Designing a minibinder against a tail assembly chaperone

How does a protein grip a surface that offers few side chains to hold? On the tail assembly chaperone from Mesorhizobium sp., the site centers on a glycine-rich strand flanked by tyrosines, beside a loop bearing aspartates and an arginine. A partner must satisfy backbone polar groups while accommodating the rings and charges around them. Every structure and binding effect described here is computed, and none is measured.

Target sequence: MGMTKYFVDENGGYIGGYDGAEPPAGATEVPTAPDDARQVWQDGAWSAVEDLIVVPDTISDRQFFQALAVPPYSIISQAEALAAVKTGEIPVAMTALVGLLPEASRFGAEMLLSGATEFKRAHPLTAVFGQAFGWTESQVDQFWIDASKL

Starting minibinder, 93 residues: QNVSKRPEFSGDIRLRHVVIKKKDDSYLFEIGYKDRYTGSKGTAEIEIKKGKSKEEVFEELFKELKEQFPFLSEEEIKEIAERTVKMYVKAFQ

The two are predicted to dock like this:
Amino acid sequence: MGMTKYFVDENGGYIGGYDGAEPPAGATEVPTAPDDARQVWQDGAWSAVEDLIVVPDTISDRQFFQALAVPPYSIISQAEALAAVKTGEIPVAMTALVGLLPEASRFGAEMLLSGATEFKRAHPLTAVFGQAFGWTESQVDQFWIDASKL
Amino acid sequence: QNVSKRPEFSGDIRLRHVVIKKKDDSYLFEIGYKDRYTGSKGTAEIEIKKGKSKEEVFEELFKELKEQFPFLSEEEIKEIAERTVKMYVKAFQ
């Protein structure tokens, strides 16, 4: 049975696993591979990496608008978030975004923003809104994570 | 006709680790990854014949990674291939 051995450099940075090949001189063996290649081996453990969290599939409309209105996001006002949740009124910044969509997509986006009770991470419009906010896909993921805690 | 099935692309693949396995005529590179959006884990396997320069190894890794991860940018694929080639060079100095 082949045995894979895992190694780190002098700073605890993960080098890789070796099975039948020799690691670089000076490498230190560790008992496990990391769950993310960016982790650092310190004090007998791999460091935490913020981006390893599973992203929720859905968040509620209340969570979505509340998260947009509080730090660190603060993209809409708290009054706008309350109005959206209570009445379905679309915040001004998001009305502007709807106007930038292809005409065929505008009504669906208005219905989603004004009337949906849940927002799905995988919905095509989620990527569009994230892009308009200047967010990477990872930042959209983090928003879903943050909102899901509310 | 043989149709290759791939996991649904979510847009956020993270490298977990790379393992080099020595074989008689080749090296097998096992590249562990995690889809951060879905939580799914997988392994890409790339086999490269022995006797190749580091430049040849890089090009084969790049090509294979691009085929297996068509949703990653070329810059991301380049970074993974460069890291893996570094392991290869150090393993056989």

In the starting model, the binder's first strand runs along the target. Binder V18, I20 and K22 form backbone hydrogen bonds with target G17 and D19, while binder L15 and R16 do so with target A37. The binder's second helix rests against the target strand. Edits always refer to binder positions, and each mutant is built from and compared with the best design so far.

Consider R14E, Y37Q and K41Y, which together are predicted to worsen binding. The mutant has no reliable docked structure. In the binder's first strand, R14 sat near the like charge of target R38, so glutamate looks sensible, and loop residue Y37 only grazed the target. But K41, in the third strand, formed a salt bridge with target D35 that tyrosine cannot reproduce. That loss may matter, though the three effects cannot be separated.

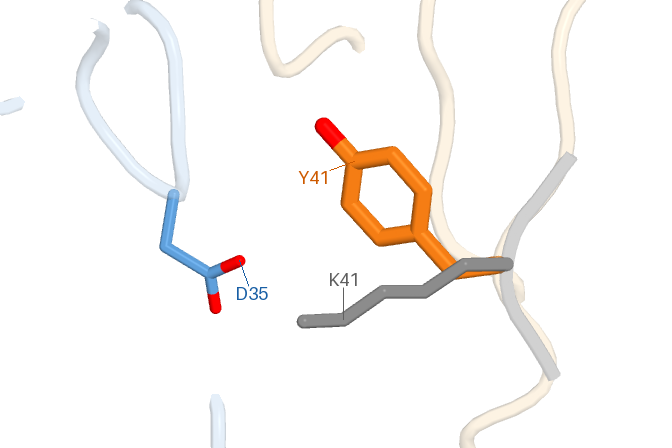
K41Y beside target D35, with the old side chain gray, the new one orange and target residues blue. Throughout, dashed lines are the polar contacts of just the one model drawn; the text goes by what most predictions agree on, which may be fewer bonds.

So, the Y37M mutant versus the best design so far: they are predicted to bind about equally. The loop tyrosine brushed target V55 and D141, whereas the flexible methionine lies against target S138 and Q142. Binder R83 also gains a hydrogen bond to the backbone of target I15. These new contacts bring no clear benefit, and the starting design stays.

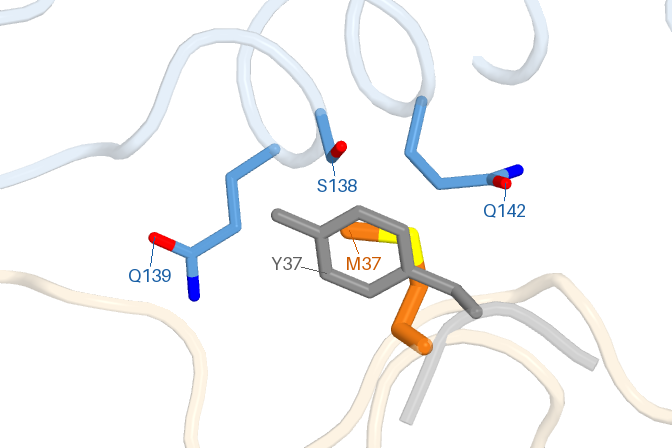
Y37M with target S138, Q139 and Q142.

With L15F, I20V and R83K applied, predicted binding is reduced. No dependable pose emerges. Binder L15 lay against target A37, I20 paired with the target strand, and helix residue R83 hydrogen-bonded to the backbone of target Y14. A bulkier ring, a smaller strand residue or lysine's shorter reach could each disturb this arrangement, but the cause is unresolved.

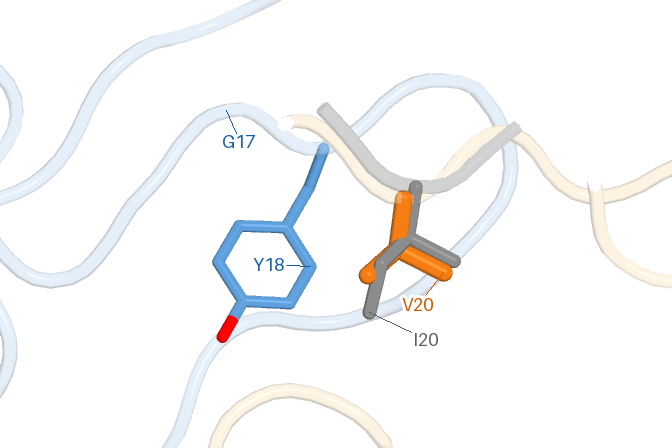
I20V with target G17 and Y18.

H17D yields a binder that is expected to grip the target more firmly. In the first strand, histidine rested against target Y14 and A33. Aspartate keeps contact with Y14 and adds a hydrogen bond to it, plausibly because a compact carboxylate is a good acceptor for a tyrosine hydroxyl. The pose shifts, and binder R16 loses its salt bridge with target D35, yet the balance is favorable. This becomes the best design so far.

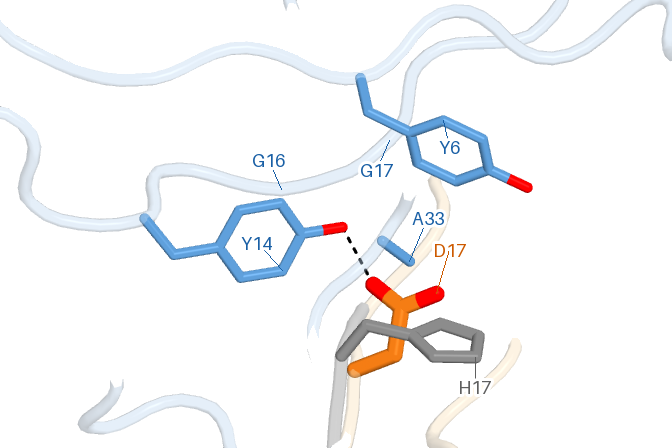
H17D with target Y6, Y14, G16, G17 and A33.

Checked computationally, R16E looks like a large downgrade. The model can no longer place the binder with confidence. This strand arginine lay against target D35 and made a backbone hydrogen bond with target A37. Even without a salt bridge, a positive side chain probably suits the neighborhood of target D35 and D36, where glutamate would be repelled.

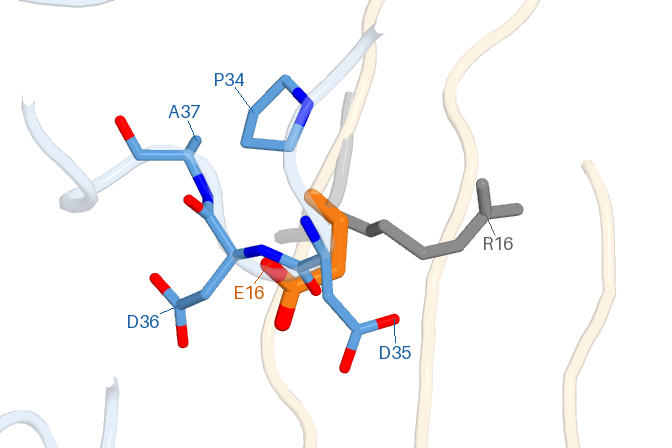
R16E with target P34, D35, D36 and A37.

Our calculations indicate that G11E disfavors complex formation. The binder's loop glycine just touched target K149, so an acid might seem a natural partner. Instead, the glutamate finds no lasting contact and the pose moves. The contacts explain little, although the loop may need glycine's conformational freedom.

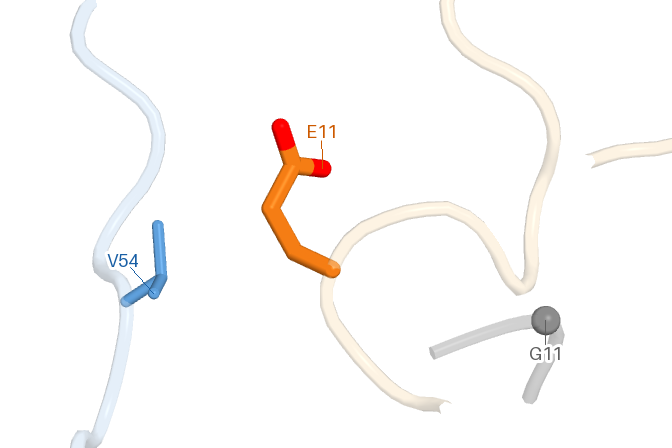
G11E with target V54.

Consider V19Y, which is predicted to weaken binding greatly. No convincing complex forms in the model. Binder V19 sits within the paired strand, against target T4 and G17. Valine favors strand geometry and takes little room, whereas a tyrosine ring probably crowds a spot where the backbones must approach closely.

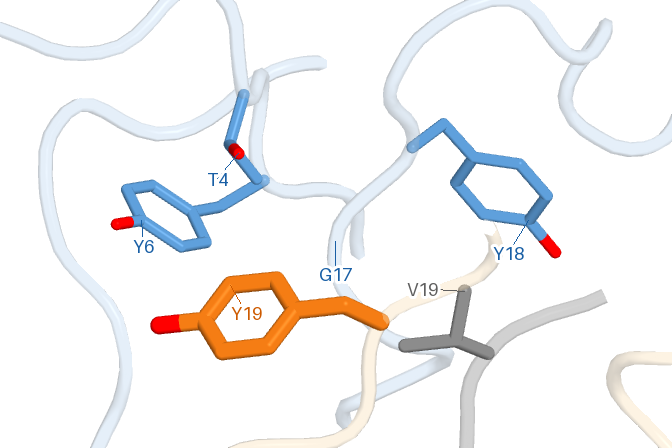
V19Y with target T4, Y6, G17 and Y18.

Set V19F, I20V and K21R against the best design so far: the mutant is predicted to bind far more weakly. Its placement is uncertain. These consecutive strand positions touched target T4, G17, Y18 and D19. Another ring at binder position 19 fits the crowding explanation, but the accompanying edits may contribute.

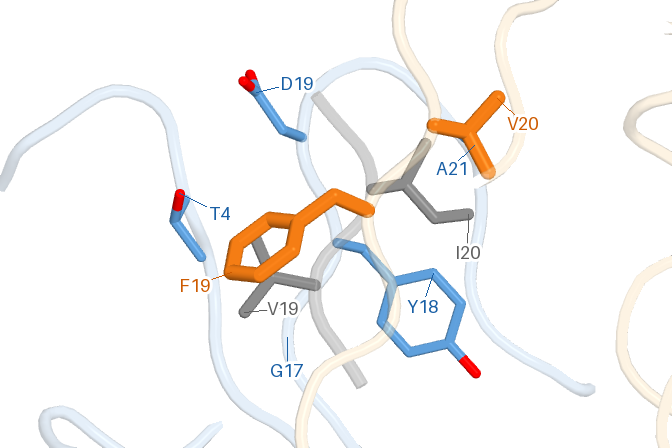
V19F and I20V with target T4, G17, Y18, D19 and A21.

With N2Y, D17L and L72A applied, modelled binding falls sharply. The binder finds no trustworthy pose. Its loop residues N2 and L72 had no persistent target contact, while D17 hydrogen-bonded to target Y14, which a leucine side chain cannot do. That is the most direct suspect, though the loop edits could affect the binder's fold.

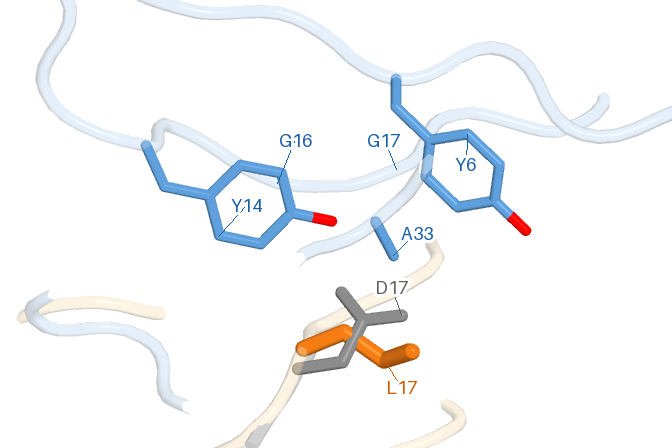
D17L with target Y6, Y14, G16, G17 and A33.

S10R, G11A and M87L yield a binder expected to hold the target much less firmly. Again the docking is unreliable. Binder loop residues S10 and G11 only skimmed target D146 and K149, but helix residue M87 spread over target I15, G16 and Y18. Branched leucine may follow that shallow surface less well than methionine, and losing the loop glycine may also cost something.

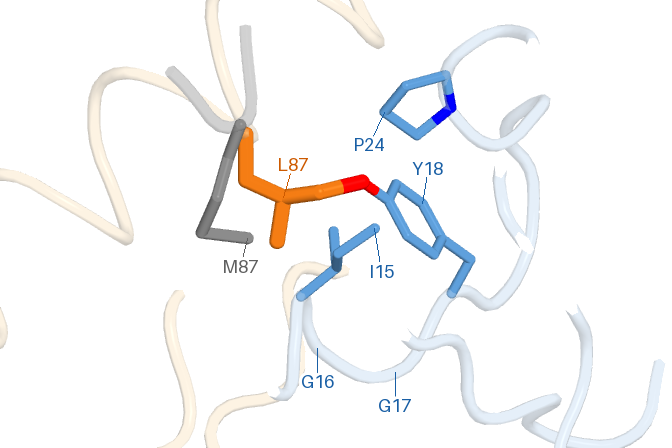
M87L with target I15, G16, G17, Y18 and P24.

Tested in silico, N2H, V19Y and Y37L look like a severe downgrade. The model offers no credible arrangement. Binder N2 had no steady partner, and Y37 by now rested on target Q142. Since V19Y was so damaging alone, crowding near target T4 and G17 could account for this result without either loop edit.

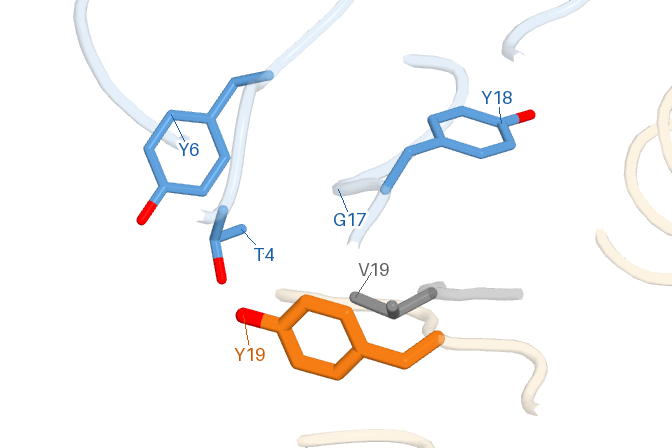
V19Y beside target T4, Y6, G17 and Y18.

The calculations suggest that R36F, M87A and K90R together disfavor the complex. Binder loop position 36 trades contact with target I53 for D35, D36 and V49. New salt bridges join binder R90, in the helix, to target E22 and binder R14 to target D36. However, alanine at binder position 87 keeps only the backbone hydrogen bond to target Y18, losing methionine's packing. Binder Y37 also leaves target Q142, and binder R83 releases the backbone of target Y14. Exposed salt bridges perhaps cannot repay these losses.

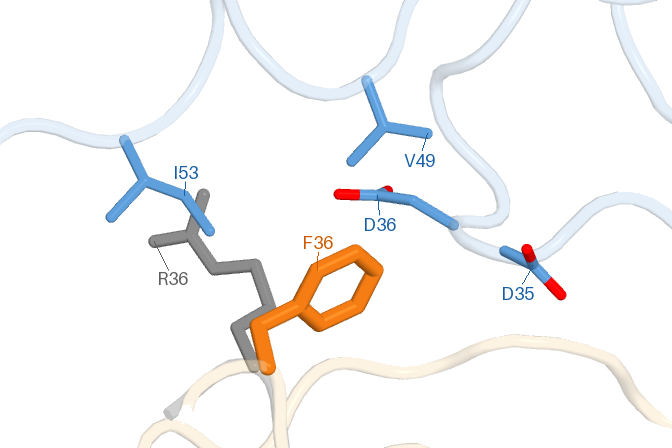
R36F with target D35, D36, V49 and I53.

Consider K21R, which is predicted to leave binding about the same. The strand lysine lay against target D19. Arginine keeps that contact, adding a salt bridge to it and a hydrogen bond to target T4. Such bonds may do little more than replace bonds to water. The H17D design remains the best so far.

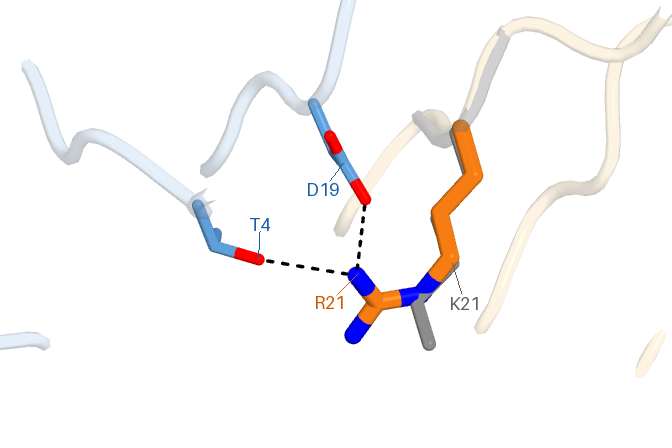
K21R with target T4 and D19.

So, A91G versus the best design so far: the mutant is predicted to bind more tightly. At this point neither alanine nor glycine at this helix position steadily touches the target. The pose shifts, and binder R14 gains a salt bridge with target D36. Removing a methyl group may let the helix end settle differently, an indirect effect at most. The edit is carried forward alongside H17D.

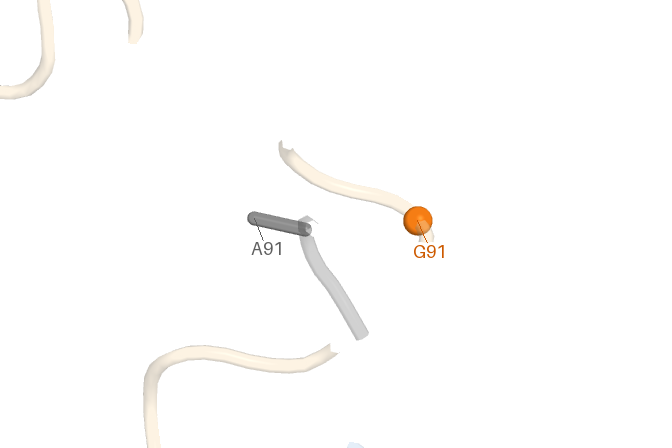
A91G, with no target residue close enough to be drawn.

With V3I, F71L and T84S applied, predicted binding is enhanced. Binder loop positions 3 and 71 and helix position 84 have no sustained target contact before or after, so the interface does not explain the gain. Packing within the binder may change, but no single edit can be credited. All three are kept.

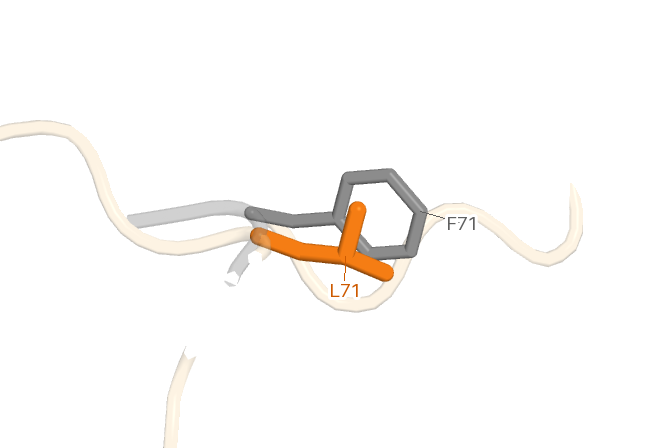
F71L, with no target residue near enough to be shown.

The best design overall carries V3I, H17D, F71L, T84S and A91G. Its predicted binding is far better than that of the starting design, and its interface is modelled with confidence.

Final sequence: QNISKRPEFSGDIRLRDVVIKKKDDSYLFEIGYKDRYTGSKGTAEIEIKKGKSKEEVFEELFKELKEQFPLLSEEEIKEIAERSVKMYVKGFQ

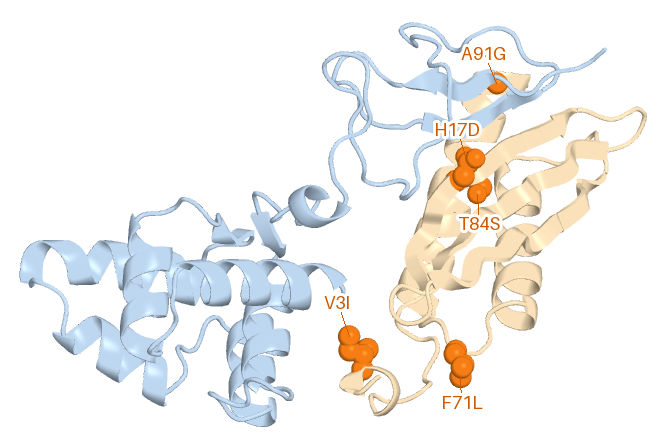
The whole final complex, with the target pale blue, the binder pale orange and side chains that differ from the start as orange spheres.

The predictions favor a binder that pairs its backbone with the target's, through binder V18, I20 and K22 against target G17 and D19, and binder L15 and R16 against target A37. Along that binder strand, they favor a small hydrogen-bond acceptor at 17 for target Y14, compact valine at 19, and arginine at 16 beside target D35. Either lysine or arginine serves at 21.

With less direct evidence, they support keeping binder K41 for target D35, binder R83 for the backbone of target Y14 and I15, and flexible, nonpolar binder M87 across target I15, G16 and Y18, with binder F92 packing nearby. Glycine is preferred to alanine at binder position 91. The changes to avoid in the binder are an aromatic ring at 19, glutamate at 16 or 11, and probably any trade of helix packing for peripheral salt bridges.